# Recognition of tropinone reductase I by an antibody Fv

The target is tropinone reductase I from rice (Oryza), and the sequence used may represent only one domain of it. The binder is an antibody Fv with a heavy and a light chain.

Target sequence: MASSGAGRDERWILAGATALVTGGSKGIGRAIVEELVGFGSTVHTCARSEAELSRCQEELTAKGLAVSFSVCDVSVRTDREELVSRVRELFGGKLNILIFTIW

Starting design: VH: QVQLQQSGAELVKPGASVKLSCKASGYTFTLYDMQWVKQRPGQGLEWIGEIYPLFGTINYNQKFKGKATLTVDTSSSTAYMQLSSLTSEDSAVYYCANLRVSSAYWGQGTTLTVSS VL: DVVMTQTPLSLPVSLGDQASISCRSSQSYDEEYSLRRVHWYLQKPGQSPKLLIYKGSNRASGVPDRFSGSGSGTDFTLKISRVEAEDLGVYFCSQEANFRLTFGGGTKLEIK

The two are predicted to dock like this:
């Protein structure tokens, strides 16, 4: 169970880890993105539309959290392939954490 | 350089099961979907399902649930499809395919004949 | 479920003719992205299918510019401006969405 934000300083630190979280613009995926960035991970996430990503970006920026984004409908094969290719580019071929969520 | 080498032709009796293989080379196996497709003689292509090792997901065409079981062995870069309770309707060529965005790689096909 | 209907089933042509193959989806997805979910394959006799057109209108590597794809909504078209002998075979469209891949029934391009 996720702890409150007050306990984060005493938890495991993920500095330098790279992560892809699909469906990270809202809901459980969004919460996971925020926690991973808070522990020092470099995080990439996706959402189905540009409007959704822009809204998410504004909200995370307001919290001081930096996350990279792409548009991807994970139910569409070519979108998944493009997402993987993008992540390989961004992370220099290294991905430490993968969390797949469906919206 | 990408190659998908499928196992050889199979002749089996009705009611049996068979496990077809598709060995991949020339790319990082775990990063890409593997698709399986059926083609009966003189007929079109019928999607069976996909297995995506990176995401740990398997998606089946509803028609093939209970008929086909998709697995992978990442240490040998090999995808497998088991077909169960075989009938003459299962006689076909079966393809594995790595379908990317701007390119596609298909295995050579495995002919399965179900005959009494 | 989604059905892709190809017409015609058989398309006899003379070499040098134009050819047009139609594919219709039973369901429209997001209109902005409907074309990008459609791909075209050619299967020559005795061979595995090969990708011709991806995302509705983009030619795969090595595919001559006499092939073009277009469409919107539920209607998609593959055109061959001047048919050559190497173009003979069965053409399939496909659509992808909702964790599924669906093929059309195929169009056999053959010499009359």

The site centers on a helical stretch from Arg77 to Arg88, flanked by loop residues such as Ser75 and Phe100 and the strand residue Leu98. Numbering is sequential along each chain. Binder residues are labeled heavy or light, and all others belong to the target.

All structures and binding effects here come from computation, not laboratory measurement. Each variant is compared with the baseline, the best design up to that point.

## 1. Heavy L31D and L99D

Once heavy L31D and L99D are made, the binder is predicted to grip the target more tightly than the starting design does. In CDR-H1, heavy Asp31 still touches Val84 and forms a salt bridge with Arg88, which the leucine only rested against. In CDR-H3, heavy Asp99 keeps the packing and backbone hydrogen bond to Arg77 and adds a salt bridge. Pairing these arginines with carboxylates plausibly outweighs a lost backbone bond from heavy Arg100 to Arg77. Both changes enter the baseline.

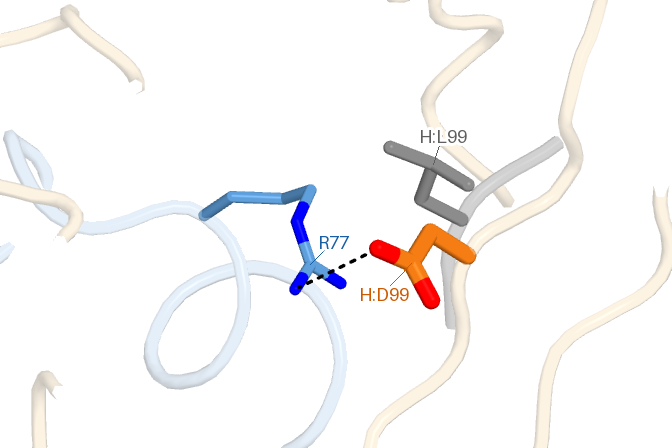
Heavy L99D beside Arg77, with the old side chain in gray, the new one in orange and target residues in blue. Each close-up shows one of several predicted models, with close polar atoms joined by dashes; only those that persist from model to model count as bonds in the text.

## 2. Heavy Q35K and R100Y

In the heavy Q35K and R100Y variant, predicted recognition is poorer than in the baseline. Heavy Gln35 lies against Arg77, and lysine brings a probably unfavorable positive charge close to it. Heavy Tyr100 packs on Glu81, which the arginine only grazed, but heavy Val101 loses Thr78. Neither change is kept.

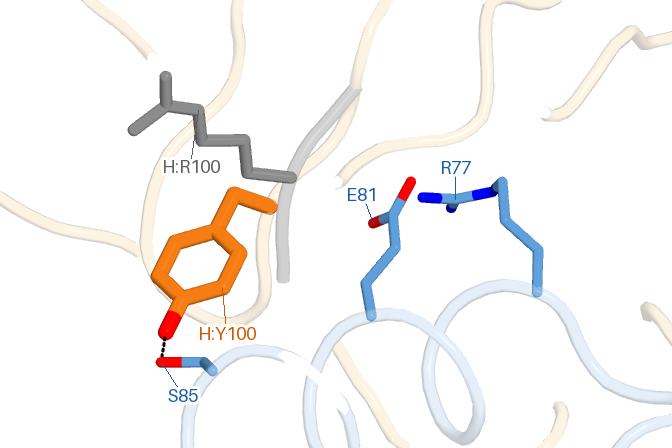
Heavy R100Y with Arg77, Glu81 and Ser85.

## 3. Heavy Y52H and D99R

Against the baseline, heavy Y52H and D99R are predicted to make a far poorer binder. The variant has no reliable docked structure. Heavy Arg99 would replace the salt bridge to Arg77 with repulsion, while heavy His52 offers a smaller ring where tyrosine covered Arg80 and Glu81. Either could matter, and both are discarded.

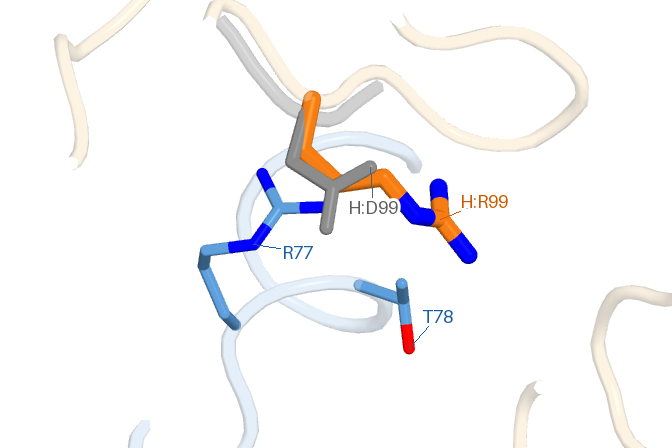
Heavy D99R with Arg77 and Thr78.

## 4. Heavy D31N and light F99Q

The variant with heavy D31N and light F99Q is a much weaker binder in the prediction, and its placement is uncertain. Asparagine lacks the charge that paired heavy Asp31 with Arg88. In CDR-L3, polar glutamine replaces a ring that sat against Val74, Ser75 and Ile102. The two effects cannot be separated, and the baseline stands.

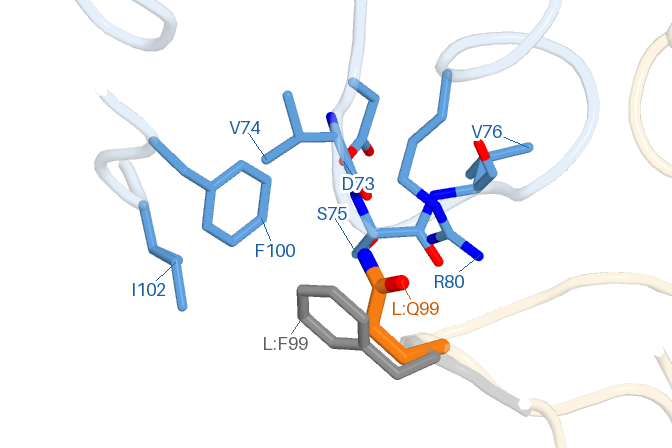
Light F99Q, laid onto the baseline pose, with Asp73, Val74, Ser75, Val76, Arg80, Phe100 and Ile102.

## 5. Heavy L54F, heavy V101H and light A97G

Heavy L54F, heavy V101H and light A97G together produce tighter predicted binding. In CDR-H2, heavy Phe54 retains the leucine's contacts with Val84 and Leu98 and also reaches Leu20 and Leu95, suggesting fuller coverage of a hydrophobic patch. Heavy His101 keeps Glu82 but gives up Thr78. Light Gly97, like the alanine, only brushes Ser75 and Val76, while neighboring light Asn98 gains a backbone hydrogen bond with Ser75. The changes share the credit and all join the baseline.

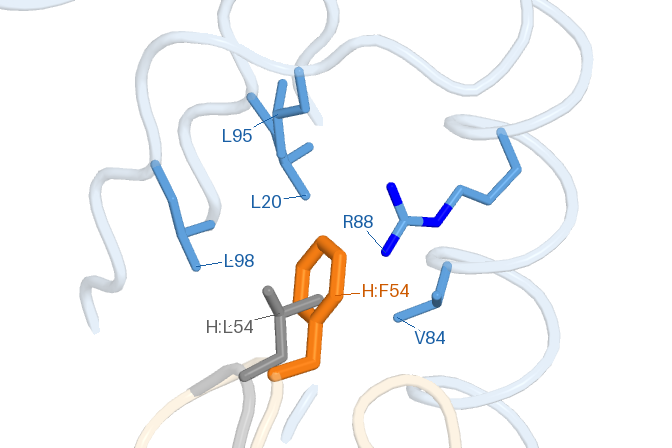
Heavy L54F with Leu20, Val84, Arg88, Leu95 and Leu98.

## 6. Light E96W

With light E96W, the binder is expected to hold the target far more loosely, and no dependable pose emerges. Light Glu96 packs along Val76 to Thr78, forms a salt bridge with Arg77, and hydrogen-bonds to Thr78 and to the backbone of both residues. A carboxylate suits the free NH groups at the start of a helix, whereas a bulky, neutral indole probably cannot satisfy them. The glutamate stays.

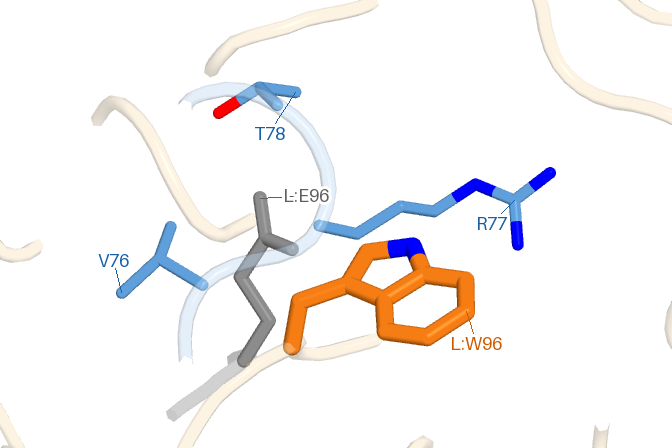
Light E96W with Val76, Arg77 and Thr78.

## 7. Heavy Y32H

In the heavy Y32H variant, modelled recognition improves over the baseline. Tyrosine packs on Glu81, and histidine preserves that contact while adding a hydrogen bond, probably because its ring holds a donor at a suitable distance. Heavy Tyr52 also gains Val84, although heavy Asp33 loses its salt bridge with Arg80. This variant becomes the baseline.

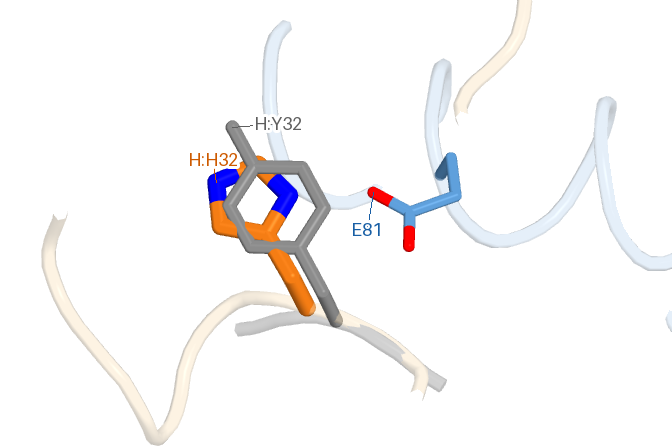
Heavy Y32H beside Glu81.

## 8. Light N98D

Against the baseline, light N98D is predicted to leave binding essentially unchanged. Both residues make the same hydrogen bonds with Ser75 through their backbone, which may explain why the added charge matters little. The asparagine is retained.

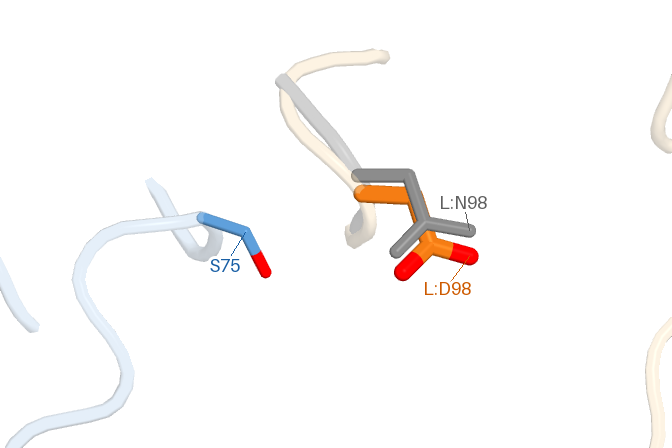
Light N98D beside Ser75.

## 9. Heavy H32F

As a variant of the baseline, heavy H32F is a weaker predicted binder. Phenylalanine still packs on Glu81 but cannot hydrogen-bond to it. Heavy Asp33 recovers its salt bridge with Arg80, while heavy Asp99 loses its backbone bond to Arg77 and lies near the like-charged Glu81. Since histidine outperforms both tyrosine and phenylalanine, a well-placed donor seems more useful here than a ring alone. The histidine stays.

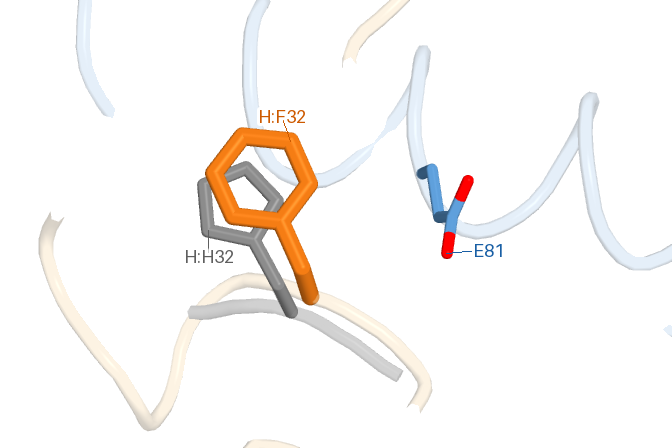
Heavy H32F beside Glu81.

## 10. Heavy D31F and light E96Y

Heavy D31F with light E96Y produces much looser computed binding. The Fv docks differently, with heavy Phe31 leaving Val84 and Arg88 for the target's Glu50, Leu53, Ser54, Gln57 and Phe69. Light Tyr96 makes no lasting contact. Removing the acidic partners of both Arg88 and Arg77 probably undermines the original pose, and neither change is adopted.

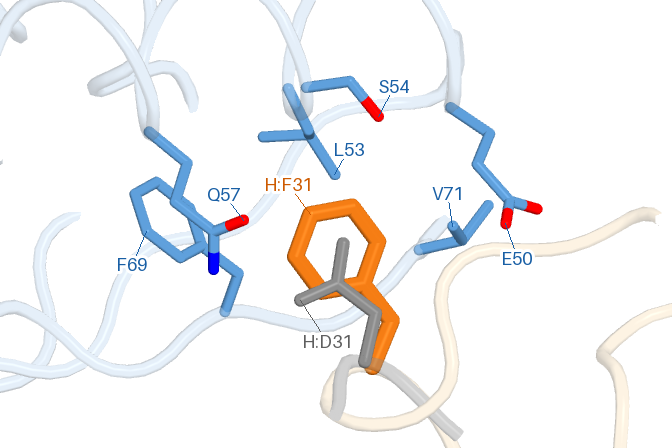
Heavy D31F, with the old binder laid onto the new pose, beside the target's Glu50, Leu53, Ser54, Gln57, Phe69 and Val71.

## 11. Heavy D31S and D33S

Once heavy D31S and D33S are made, the predicted grip is far looser and the docking unresolved. Serine cannot replace the salt bridge from heavy Asp31 to Arg88, and it offers less surface where heavy Asp33 met Arg77. Losing negative charge opposite an arginine-rich helix is a plausible cause. Both aspartates remain.

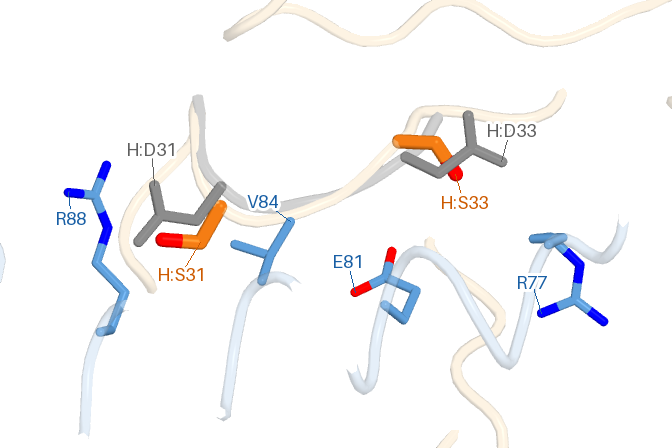
Heavy D31S and D33S, laid onto the baseline pose, with Arg77, Glu81, Val84 and Arg88.

## 12. Heavy F55M, light E96W and light G97L

With heavy F55M, light E96W and light G97L, predicted recognition is much poorer, and the model finds no convincing placement. Methionine replaces a ring lying on Arg80, Val84, Leu98 and Phe100, and leucine adds bulk near Ser75 and Val76. Light E96W alone had a similar effect, so little can be inferred about the other changes. None is kept.

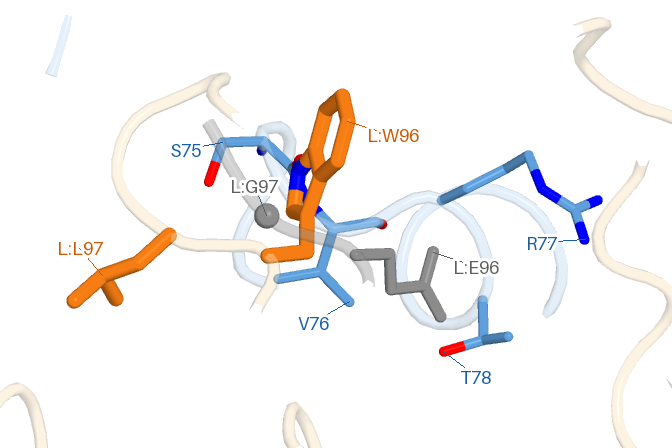
Light E96W and G97L with Ser75, Val76, Arg77 and Thr78.

## 13. Heavy D33T, light H39Y and light G97T

Heavy D33T, light H39Y and light G97T are predicted to leave a far poorer binder than the baseline. Heavy Asp33 packs on Arg77 and bonds to Glu81 through its backbone, whereas threonine only skims Arg80 and Glu81. Light Tyr39 stays as peripheral as the histidine, and light Thr97 has no stable contact. Heavy Gln35 also loses Arg77. Weaker engagement of that arginine may outweigh new light-chain bonds to Ser75 and Asp79. The baseline is unchanged.

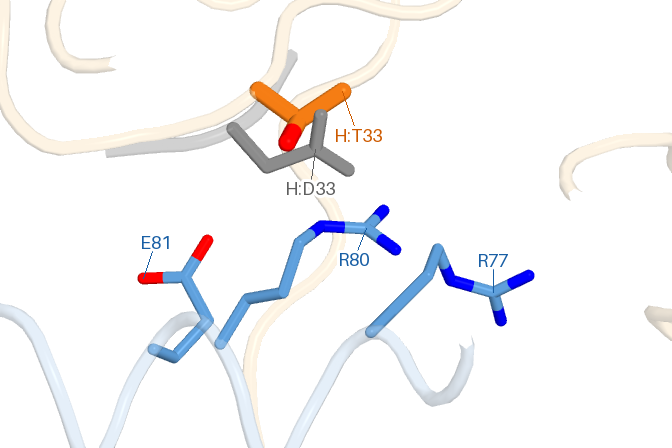
Heavy D33T with Arg77, Arg80 and Glu81.

## 14. Heavy R100L

The heavy R100L variant is about as effective a binder as the baseline, according to the model. The arginine only grazes Arg77, Thr78 and Glu81, and leucine makes no persistent contact, so this side chain appears to contribute little. Heavy Asp99 loses its backbone bond to Arg77 without evident cost. The change is not carried forward.

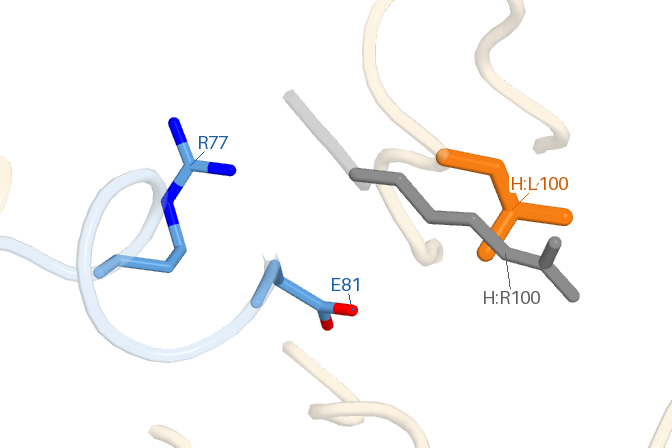
Heavy R100L with Arg77 and Glu81.

## 15. Heavy D31W and N98K

Heavy D31W and N98K produce far looser predicted binding, in an altered pose. Heavy Trp31 abandons Val84 and Arg88, settling on Leu53, Ser54, Gln57 and Phe69 and hydrogen-bonding to Gln57. Heavy Lys98 loses the asparagine's marginal contact with Glu81. As in variant 10, the new aromatic contacts apparently do not compensate for the original interface. Both changes are dropped.

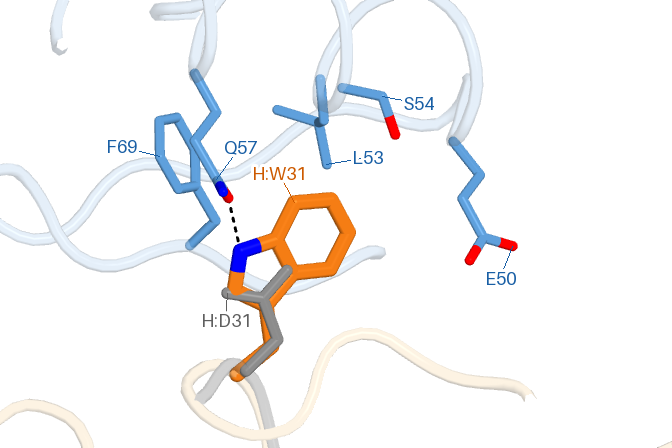
Heavy D31W, with the old binder laid onto the new pose, beside the target's Glu50, Leu53, Ser54, Gln57 and Phe69.

## 16. Heavy F54L and N59L

Once heavy F54L and N59L are made, the binder is expected to grip much more loosely. Heavy Leu54 keeps Val84 and Leu98 but no longer reaches Leu20, Arg88 or Leu95, and heavy Tyr52 loses Val84. Heavy Leu59 just brushes Arg80, where the asparagine had no regular contact. Reduced hydrophobic coverage is a likely contributor, though it is not isolated. The baseline stands.

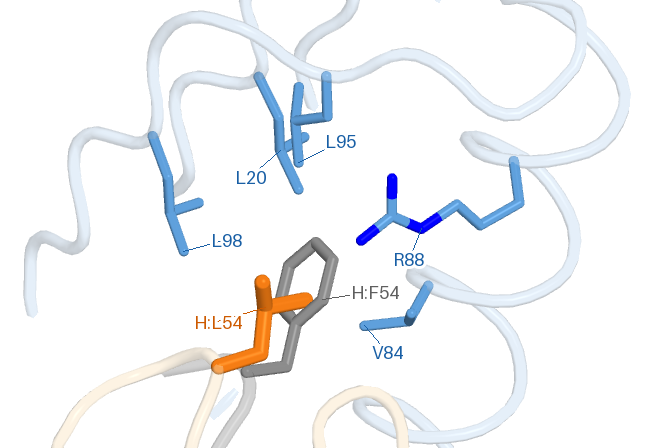
Heavy F54L with Leu20, Val84, Arg88, Leu95 and Leu98.

## What the target wants from a binder

The best design is variant 7, which carries heavy L31D, Y32H, L54F, L99D and V101H, plus light A97G. It is predicted to bind far better than the starting design, with a confidently modelled interface.

Final design: VH: QVQLQQSGAELVKPGASVKLSCKASGYTFTDHDMQWVKQRPGQGLEWIGEIYPFFGTINYNQKFKGKATLTVDTSSSTAYMQLSSLTSEDSAVYYCANDRHSSAYWGQGTTLTVSS VL: DVVMTQTPLSLPVSLGDQASISCRSSQSYDEEYSLRRVHWYLQKPGQSPKLLIYKGSNRASGVPDRFSGSGSGTDFTLKISRVEAEDLGVYFCSQEGNFRLTFGGGTKLEIK

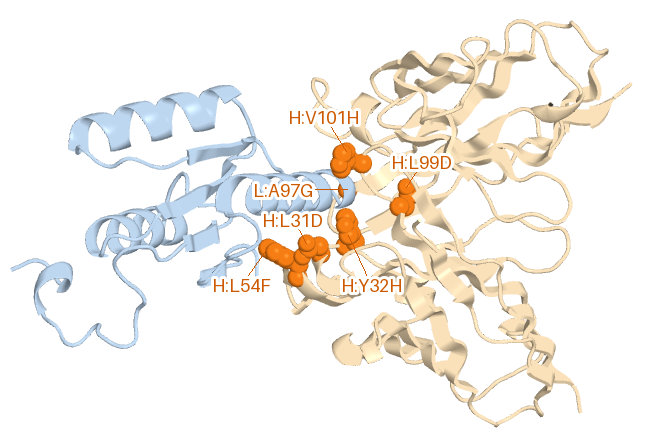
The final complex, with the target in pale blue, the binder in pale orange and side chains that differ from the start as orange spheres.

The predictions favor acidic partners for the helix's arginines: light Glu96 and heavy Asp99 for Arg77, heavy Asp31 for Arg88, and heavy Glu50, never varied, for Arg80. Glu81 is best met by a hydrogen-bonding histidine at heavy 32. Around this polar core, the favored design has aromatic rings, with heavy Phe54 and Phe55 on the Val84 and Leu98 patch, heavy Tyr52 along the helix, and light Phe99 against Val74 and Ile102.

Light 98 tolerates aspartate and heavy 100 tolerates leucine, without predicted gain. The predictions argue against tryptophan at light 96 and, from combined changes only, against adding positive charge beside Arg77, removing the aspartates at heavy 31 and 33, or shrinking the aromatic contacts.